The target is Protein yippee-like 3, with this sequence: MVRISKPKTFQAYLDDCHRRYSCAHCRAHLANHDDLISKSFQGSQGRAYLFNSVVNVGCGPAEERVLLTGLHAVADIHCENCKTTLGWKYEQAFESSQKYKEGKYIIELNHMIKDNGWD

The starting design is a 73-residue minibinder: GNELRKIGKKKMRKKLLKLLKEFDKKNAYKYMGIVLNDPKLYDRMFEIFQNEDGVSDEELFLISLKEIKKAQQ

Modelled complex:
Amino acid sequence: MVRISKPKTFQAYLDDCHRRYSCAHCRAHLANHDDLISKSFQGSQGRAYLFNSVVNVGCGPAEERVLLTGLHAVADIHCENCKTTLGWKYEQAFESSQKYKEGKYIIELNHMIKDNGWD
Amino acid sequence: GNELRKIGKKKMRKKLLKLLKEFDKKNAYKYMGIVLNDPKLYDRMFEIFQNEDGVSDEELFLISLKEIKKAQQ
């Protein structure tokens, strides 16, 4: 049973989750560490993390972008609470070797903090 | 200007060597030497590392290795 345990500043809460990533600007919950796929991605401002799923994230329009790994359709993503840009979602990858990214989310490290359950 | 490009090329060299060591430590300095001694390959590597957004470290390594091997053909 999913519980919303607290105030309506943002849509979904990752309360009592083990390790959580939150928006660095407004502290909205963004992702459970258990959904982290990789810490080894390149973002526009440095290091970025690839997540299987996220919460409190809105998507802009998908646009085709030619990456080093081929053509992709990507949508910029933003924090739904404060509207700051976070990274992007891979909507589609046209190269078969790149299909593993489809439906996954990049959040740039500069836009996240670790705010619960971290040692 | 040209000085900003030189600063970016130093960052590229550091990152490329780090990737080569991480994924193929045995051949890292051999590959780095090939890049440093081939001006066309060097410029191609610089272009690659200017456009790295959305790629993983392993993917960036494999792309770099492919270019190095192409240059040896």
């Amino acid at each position: 049973m999913v519980r919303i345990s607290k105030p309506k500043t943002f849509q979904a809460y990752l309360d009592d989750c083990h390790r959580r990533y939150s928006c660095a600007h407004c502290r909205a919950h963004l992702a459970n560490h258990d959904d982290l796929i990789s810490k080894s991605f390149q973002g526009s401002q440095g290091r970025a993390y690839l997540f299987n799923s996220v919460v409190n994230v809105g998507c802009g329009p998908a646009e085709e972008r030619v990456l080093l790994t081929g053509l992709h359709a990507v949508a910029d993503i933003h924090c739904e609470n404060c509207k700051t840009t976070l990274g992007w979602k891979y909507e589609q990858a046209f190269e078969s070797s790149q299909k593993y990214k489809e439906g996954k989310y990049i959040i740039e490290l500069n836009h996240m903090i670790k705010d619960n359950g971290w040692d | 200007g040209n000085e900003l490009r030189k600063i970016g090329k130093k960052k590229m060299r550091k990152k490329l060597l780090k990737l080569l060591k991480e994924f193929d430590k045995k051949n890292a300095y051999k590959y780095m030497g090939i890049v440093l001694n081939d001006p066309k390959l060097y410029d191609r590597m610089f272009e690659i590392f200017q456009n790295e957004d959305g790629v993983s470290d392993e993917e960036l390594f494999l792309i770099s290795l492919k270019e190095i091997k192409k240059a040896q053909q």

The starting site spans two target loops, one carrying S40 through R47 and the other L68 and T69, along with Y90 on a strand and Q98, Y100 and K101 in a helical stretch. The binder meets it mainly with the loop from E52 to S56 and the beginning of helix 4. All structures and binding effects described here are computed, not measured.

## Variant 1

K15N with E59M scores below the starting design. Binder K15, in helix 1, hydrogen-bonds to target Q42. Binder E59, in helix 4, lies against target T69, hydrogen-bonds to Q98 and Y100, and forms a salt bridge with K101. Methionine cannot reproduce that polar network, and asparagine may be too short to reach Q42. The variant has no reliably predicted placement, so these explanations are inferences from the starting complex.

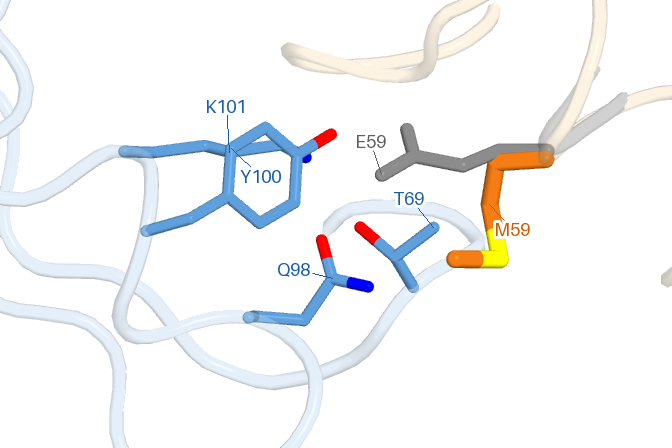
E59M overlaid on the starting pose, with the old side chain gray, the new one orange, and target T69, Q98, Y100 and K101 blue. These views use one predicted model apiece and draw its polar contacts as dashes; the text goes by what most predictions agree on, which may be fewer bonds.

## Variant 2

Combining D53L and D57T is predicted to impair binding. Binder loop residue D53 rests against target S44. D57, in helix 4, makes a backbone hydrogen bond with target S40, a hydrogen bond to Q42 and a salt bridge with R47. Uncharged threonine cannot keep the salt bridge, a plausible cost, although the new contacts are uncertain and leucine may contribute.

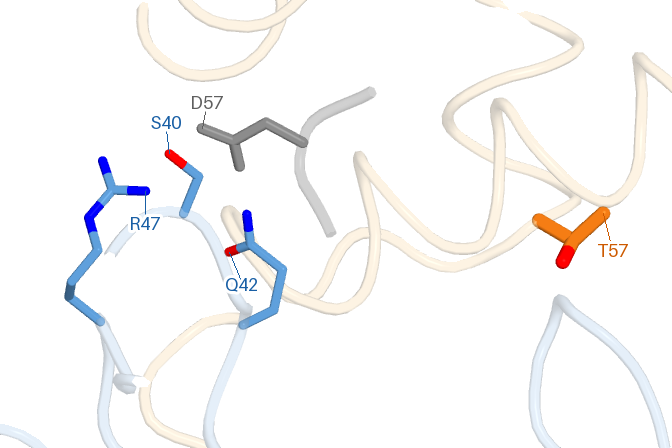
D57T on the starting pose, beside target S40, Q42 and R47.

## Variant 3

The variant carrying E52G and S56F is predicted to bind more weakly. In the binder loop, E52 touches target Q42 and S56 touches target F41. Glycine may loosen the loop, while phenylalanine may be too large for the space serine occupies. No dependable complex emerges to distinguish these possibilities.

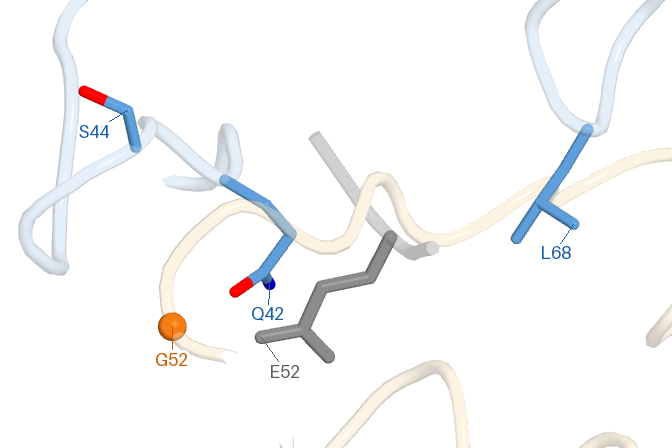
E52G on the starting pose, near target Q42, S44 and L68.

## Variant 4

Together, D53L and E59L are predicted to be deleterious. Leucine replaces both the acid beside target S44 and the acid paired with target K101. At position 59 it might still pack against target T69, but its side chain offers no charge or hydrogen bonds. That loss is a likely cause, though the variant's placement is unresolved.

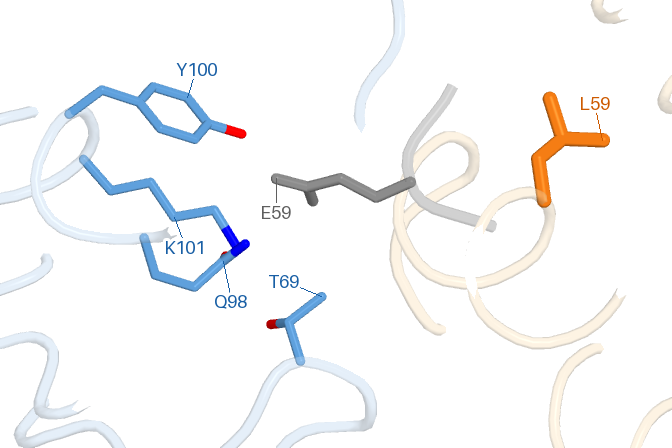
E59L superimposed on the starting pose, with target T69, Q98, Y100 and K101.

## Variant 5

E59R plus I63L scores below the current lead, still the starting design. Arginine brings a positive charge to the position facing target K101, potentially turning attraction into repulsion. One turn along helix 4, binder I63 contacts target L68, and leucine keeps its hydrophobicity with different branching. Charge reversal seems the likelier problem, but neither change is tested alone.

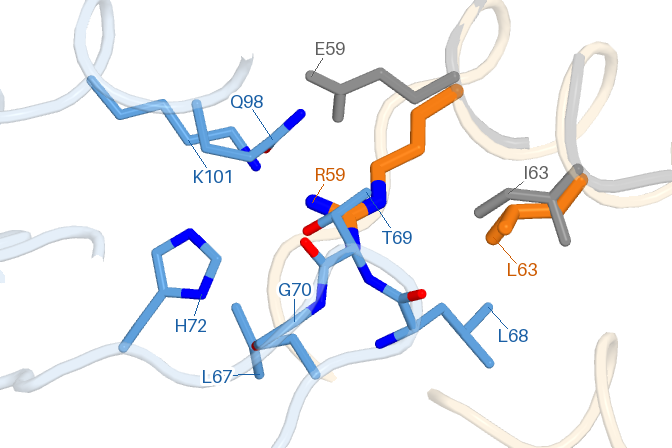
E59R and I63L on the starting pose, near target L68, T69, Q98 and K101.

## Variant 6

G54D and E59W are jointly predicted to impair binding. The backbone of binder G54 hydrogen-bonds to the backbone of target Q42 and to Y90 and K101. Glycine permits close approach and unusual backbone angles, so adding a side chain could disturb all of these bonds. Tryptophan also replaces the charge at position 59 with a bulky ring.

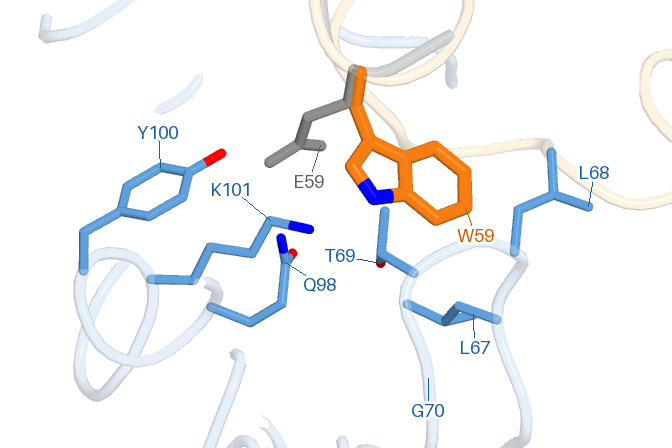
E59W laid over the starting pose, among target T69, Q98, Y100 and K101.

## Variant 7

With K15A and V55R, the binder is predicted to bind more weakly. Its loop residue V55 shares a backbone hydrogen bond with target Q42 and nestles against L68 and T69. A long, charged arginine probably suits that patch poorly, and alanine removes the group through which binder K15 bonds to Q42. Where this variant sits is uncertain.

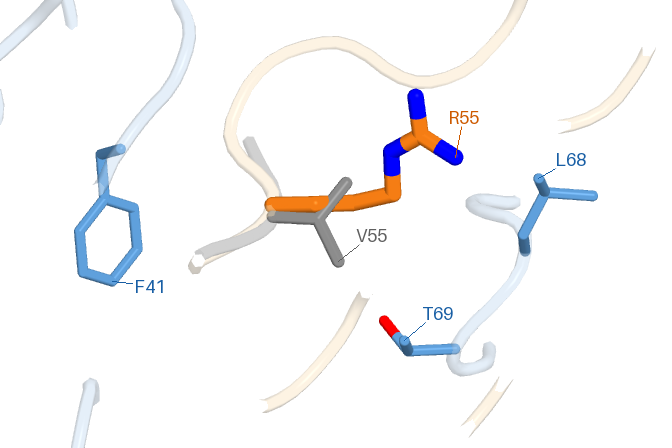
V55R with target F41, L68 and T69.

## Variant 8

The pairing of K15Q and G54E is predicted to be deleterious. Glutamine could in principle preserve a hydrogen bond to target Q42. Glutamate, however, adds bulk and charge where the binder backbone approaches target Q42, Y90 and K101. As with G54D, crowding is a reasonable but unconfirmed explanation.

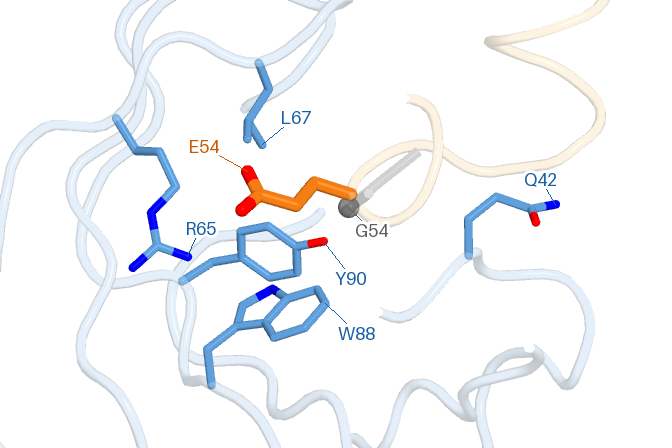
G54E on the starting pose, surrounded by target Q42, R65, L67, W88 and Y90.

## Variant 9

G54L with V55Q scores below the current lead. Leucine is uncharged, so if position 54 is responsible, the difficulty may be having a side chain there at all. Glutamine meanwhile puts a polar amide where valine meets target L68 and T69. Either change could unsettle the backbone pairing with target Q42.

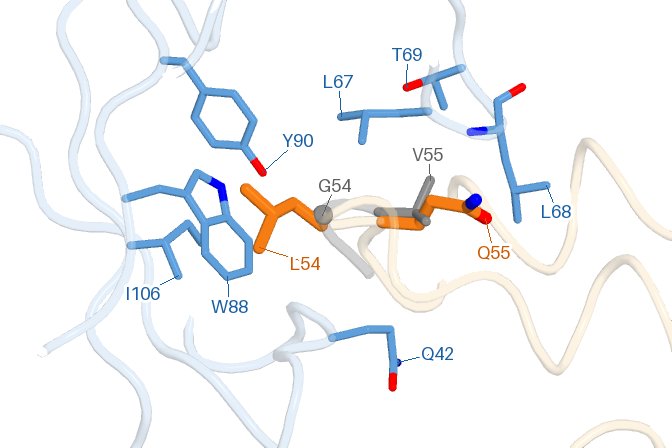
G54L and V55Q on the starting pose, with target Q42, L68, T69, W88 and Y90.

## Variant 10

Introducing K15Q and E59N is predicted to impair binding. Both amides can form hydrogen bonds, but both are shorter than the residues they replace. Asparagine may fall short of target Q98 and Y100 and cannot form a salt bridge with K101. Polarity alone may therefore be insufficient at position 59, though losing the K15 bond to target Q42 could also matter.

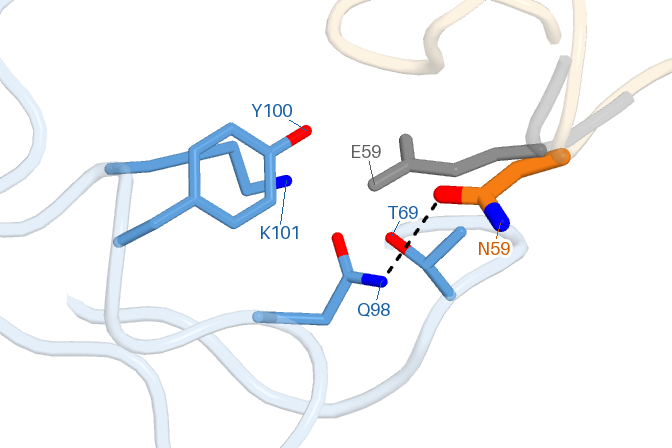
E59N beside target T69, Q98, Y100 and K101.

## Variant 11

The I48V and V55Y variant is predicted to bind more weakly. Binder I48, in helix 3, only grazes target L68, so shortening it should cost little direct contact. Tyrosine at position 55 is the stronger suspect, since its ring may not fit against target L68 and T69, but no trustworthy placement confirms this.

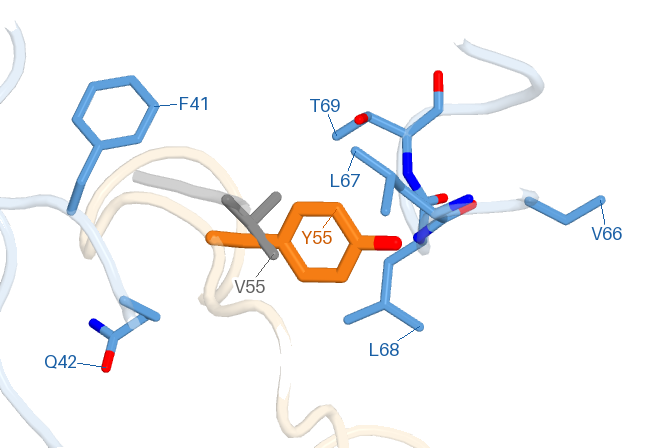
V55Y overlaid on the starting pose, near target F41, Q42, L68 and T69.

## Variant 12

G54L combined with V55Y is predicted to be deleterious. Each change has already appeared in a lower-scoring pair. Here they enlarge both loop residues that bond to the backbone of target Q42, which could hold the two chains too far apart.

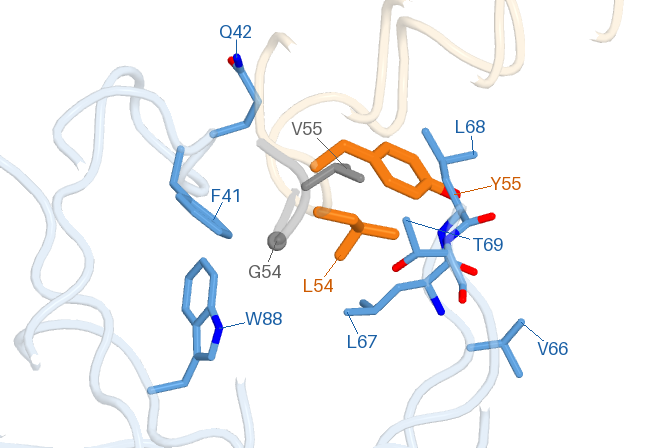
G54L and V55Y on the starting pose, with target F41, Q42, L68, T69 and W88.

## Variant 13

S56V plus I63H scores below the current lead. Valine puts a branched, nonpolar side chain where serine meets target F41, possibly straining the turn into helix 4. Histidine offers target L68 a more polar partner than isoleucine. The new contacts are unresolved, and either change could be responsible.

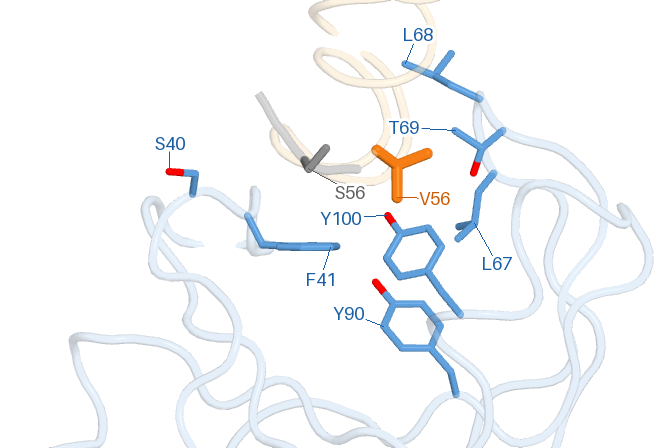
S56V on the starting pose, with target residues including S40, F41, T69 and Y100.

## Variant 14

V55L and E59K together are predicted to impair binding, leaving the starting design as the current lead. Leucine keeps a hydrophobic group for target L68 and T69, though a larger one. Lysine, like arginine earlier, reverses the charge facing target K101. That could account for the result, so tolerance for leucine at position 55 remains unknown.

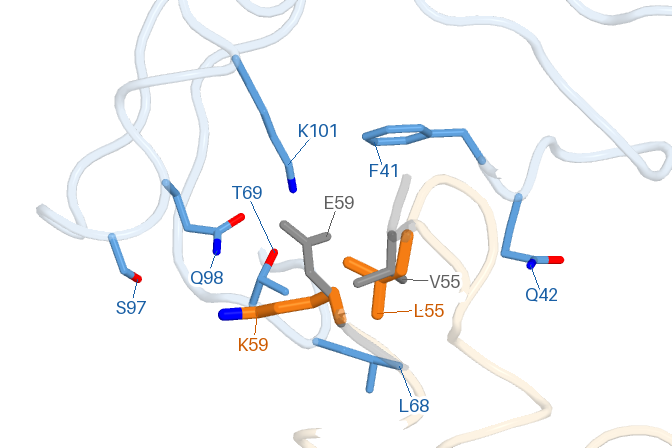
V55L and E59K on the starting pose, near target Q42, L68, T69, Q98 and K101.

## Variant 15

E3F with D53A scores far above the starting design, and both changes carry forward in the current lead. Binder position 3, in the N-terminal loop, has no persistent target contact as either glutamate or phenylalanine. At position 53, packing against target S44 gives way to light contact with Q42, G43, S44 and L67.

These contacts do not explain so large a gain. Removing two acids may lower the cost of shedding water, and alanine may fit the loop more easily, but neither change can be credited alone.

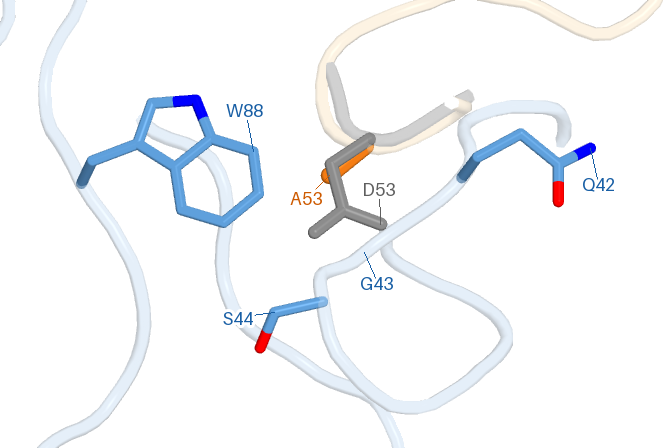
D53A with target Q42, G43, S44 and W88.

## Variant 16

Adding K15L and E52A to the current lead is predicted to improve binding, and both changes are kept. Binder L15 loses the hydrogen bond to target Q42 and merely brushes it, while A52 maintains packing on that residue. Elsewhere, binder F3 now contacts target R65, and binder R5 packs against and hydrogen-bonds to Q42.

The two changes may make room for the binder's N-terminal loop to settle on the target. The K15 hydrogen bond appears dispensable here, suggesting that earlier changes at positions 15 and 52 may have been held back by their partners.

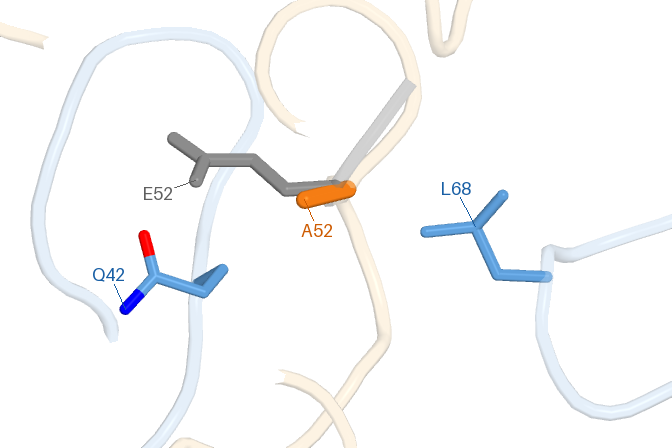
E52A beside target Q42 and L68.

## What the target wants

The best design is variant 16, which carries E3F, K15L, E52A and D53A and scores far above the start: GNFLRKIGKKKMRKLLLKLLKEFDKKNAYKYMGIVLNDPKLYDRMFEIFQNAAGVSDEELFLISLKEIKKAQQ

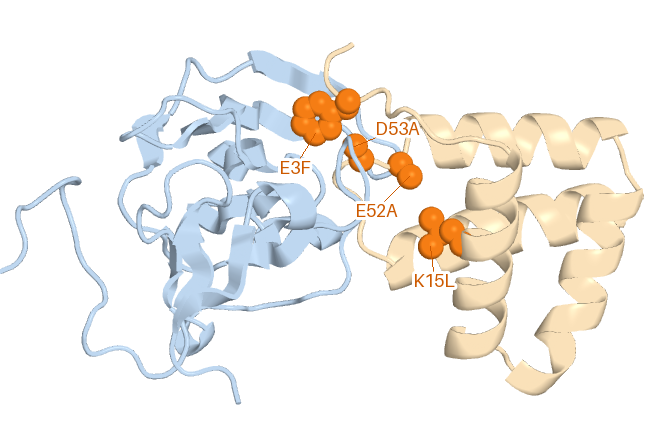
The whole final complex, with the target pale blue, the binder pale orange and side chains that differ from the start as orange spheres.

In this confidently modelled complex, binder residues 54 to 59 supply the central contacts. The predictions favor glycine at 54 and compact, hydrophobic valine at 55, allowing backbone pairing with target Q42 and packing on L68 and T69. They also favor keeping a small serine at 56 against target F41, aspartate at 57 for Q42 and R47, and glutamate at 59 for Q98, Y100 and K101. Binder L60 and I63 add packing on target Q42 and L68, respectively.

Around that center, the favored combination has alanines at 52 and 53, against target Q42 and S44, and leucine at 15. In the final model the aromatic binder F3 lies against target R65, L67, V74 and W88, while binder R5 hydrogen-bonds to target Q42 and the backbone of G43.

The predictions argue against side chains at 54, large or polar residues at 55, extra bulk at 56, removing the charge at 57, and removing or reversing it at 59. Because every change comes in a pair, these preferences are inferences, best supported at the repeatedly varied positions 54, 55 and 59.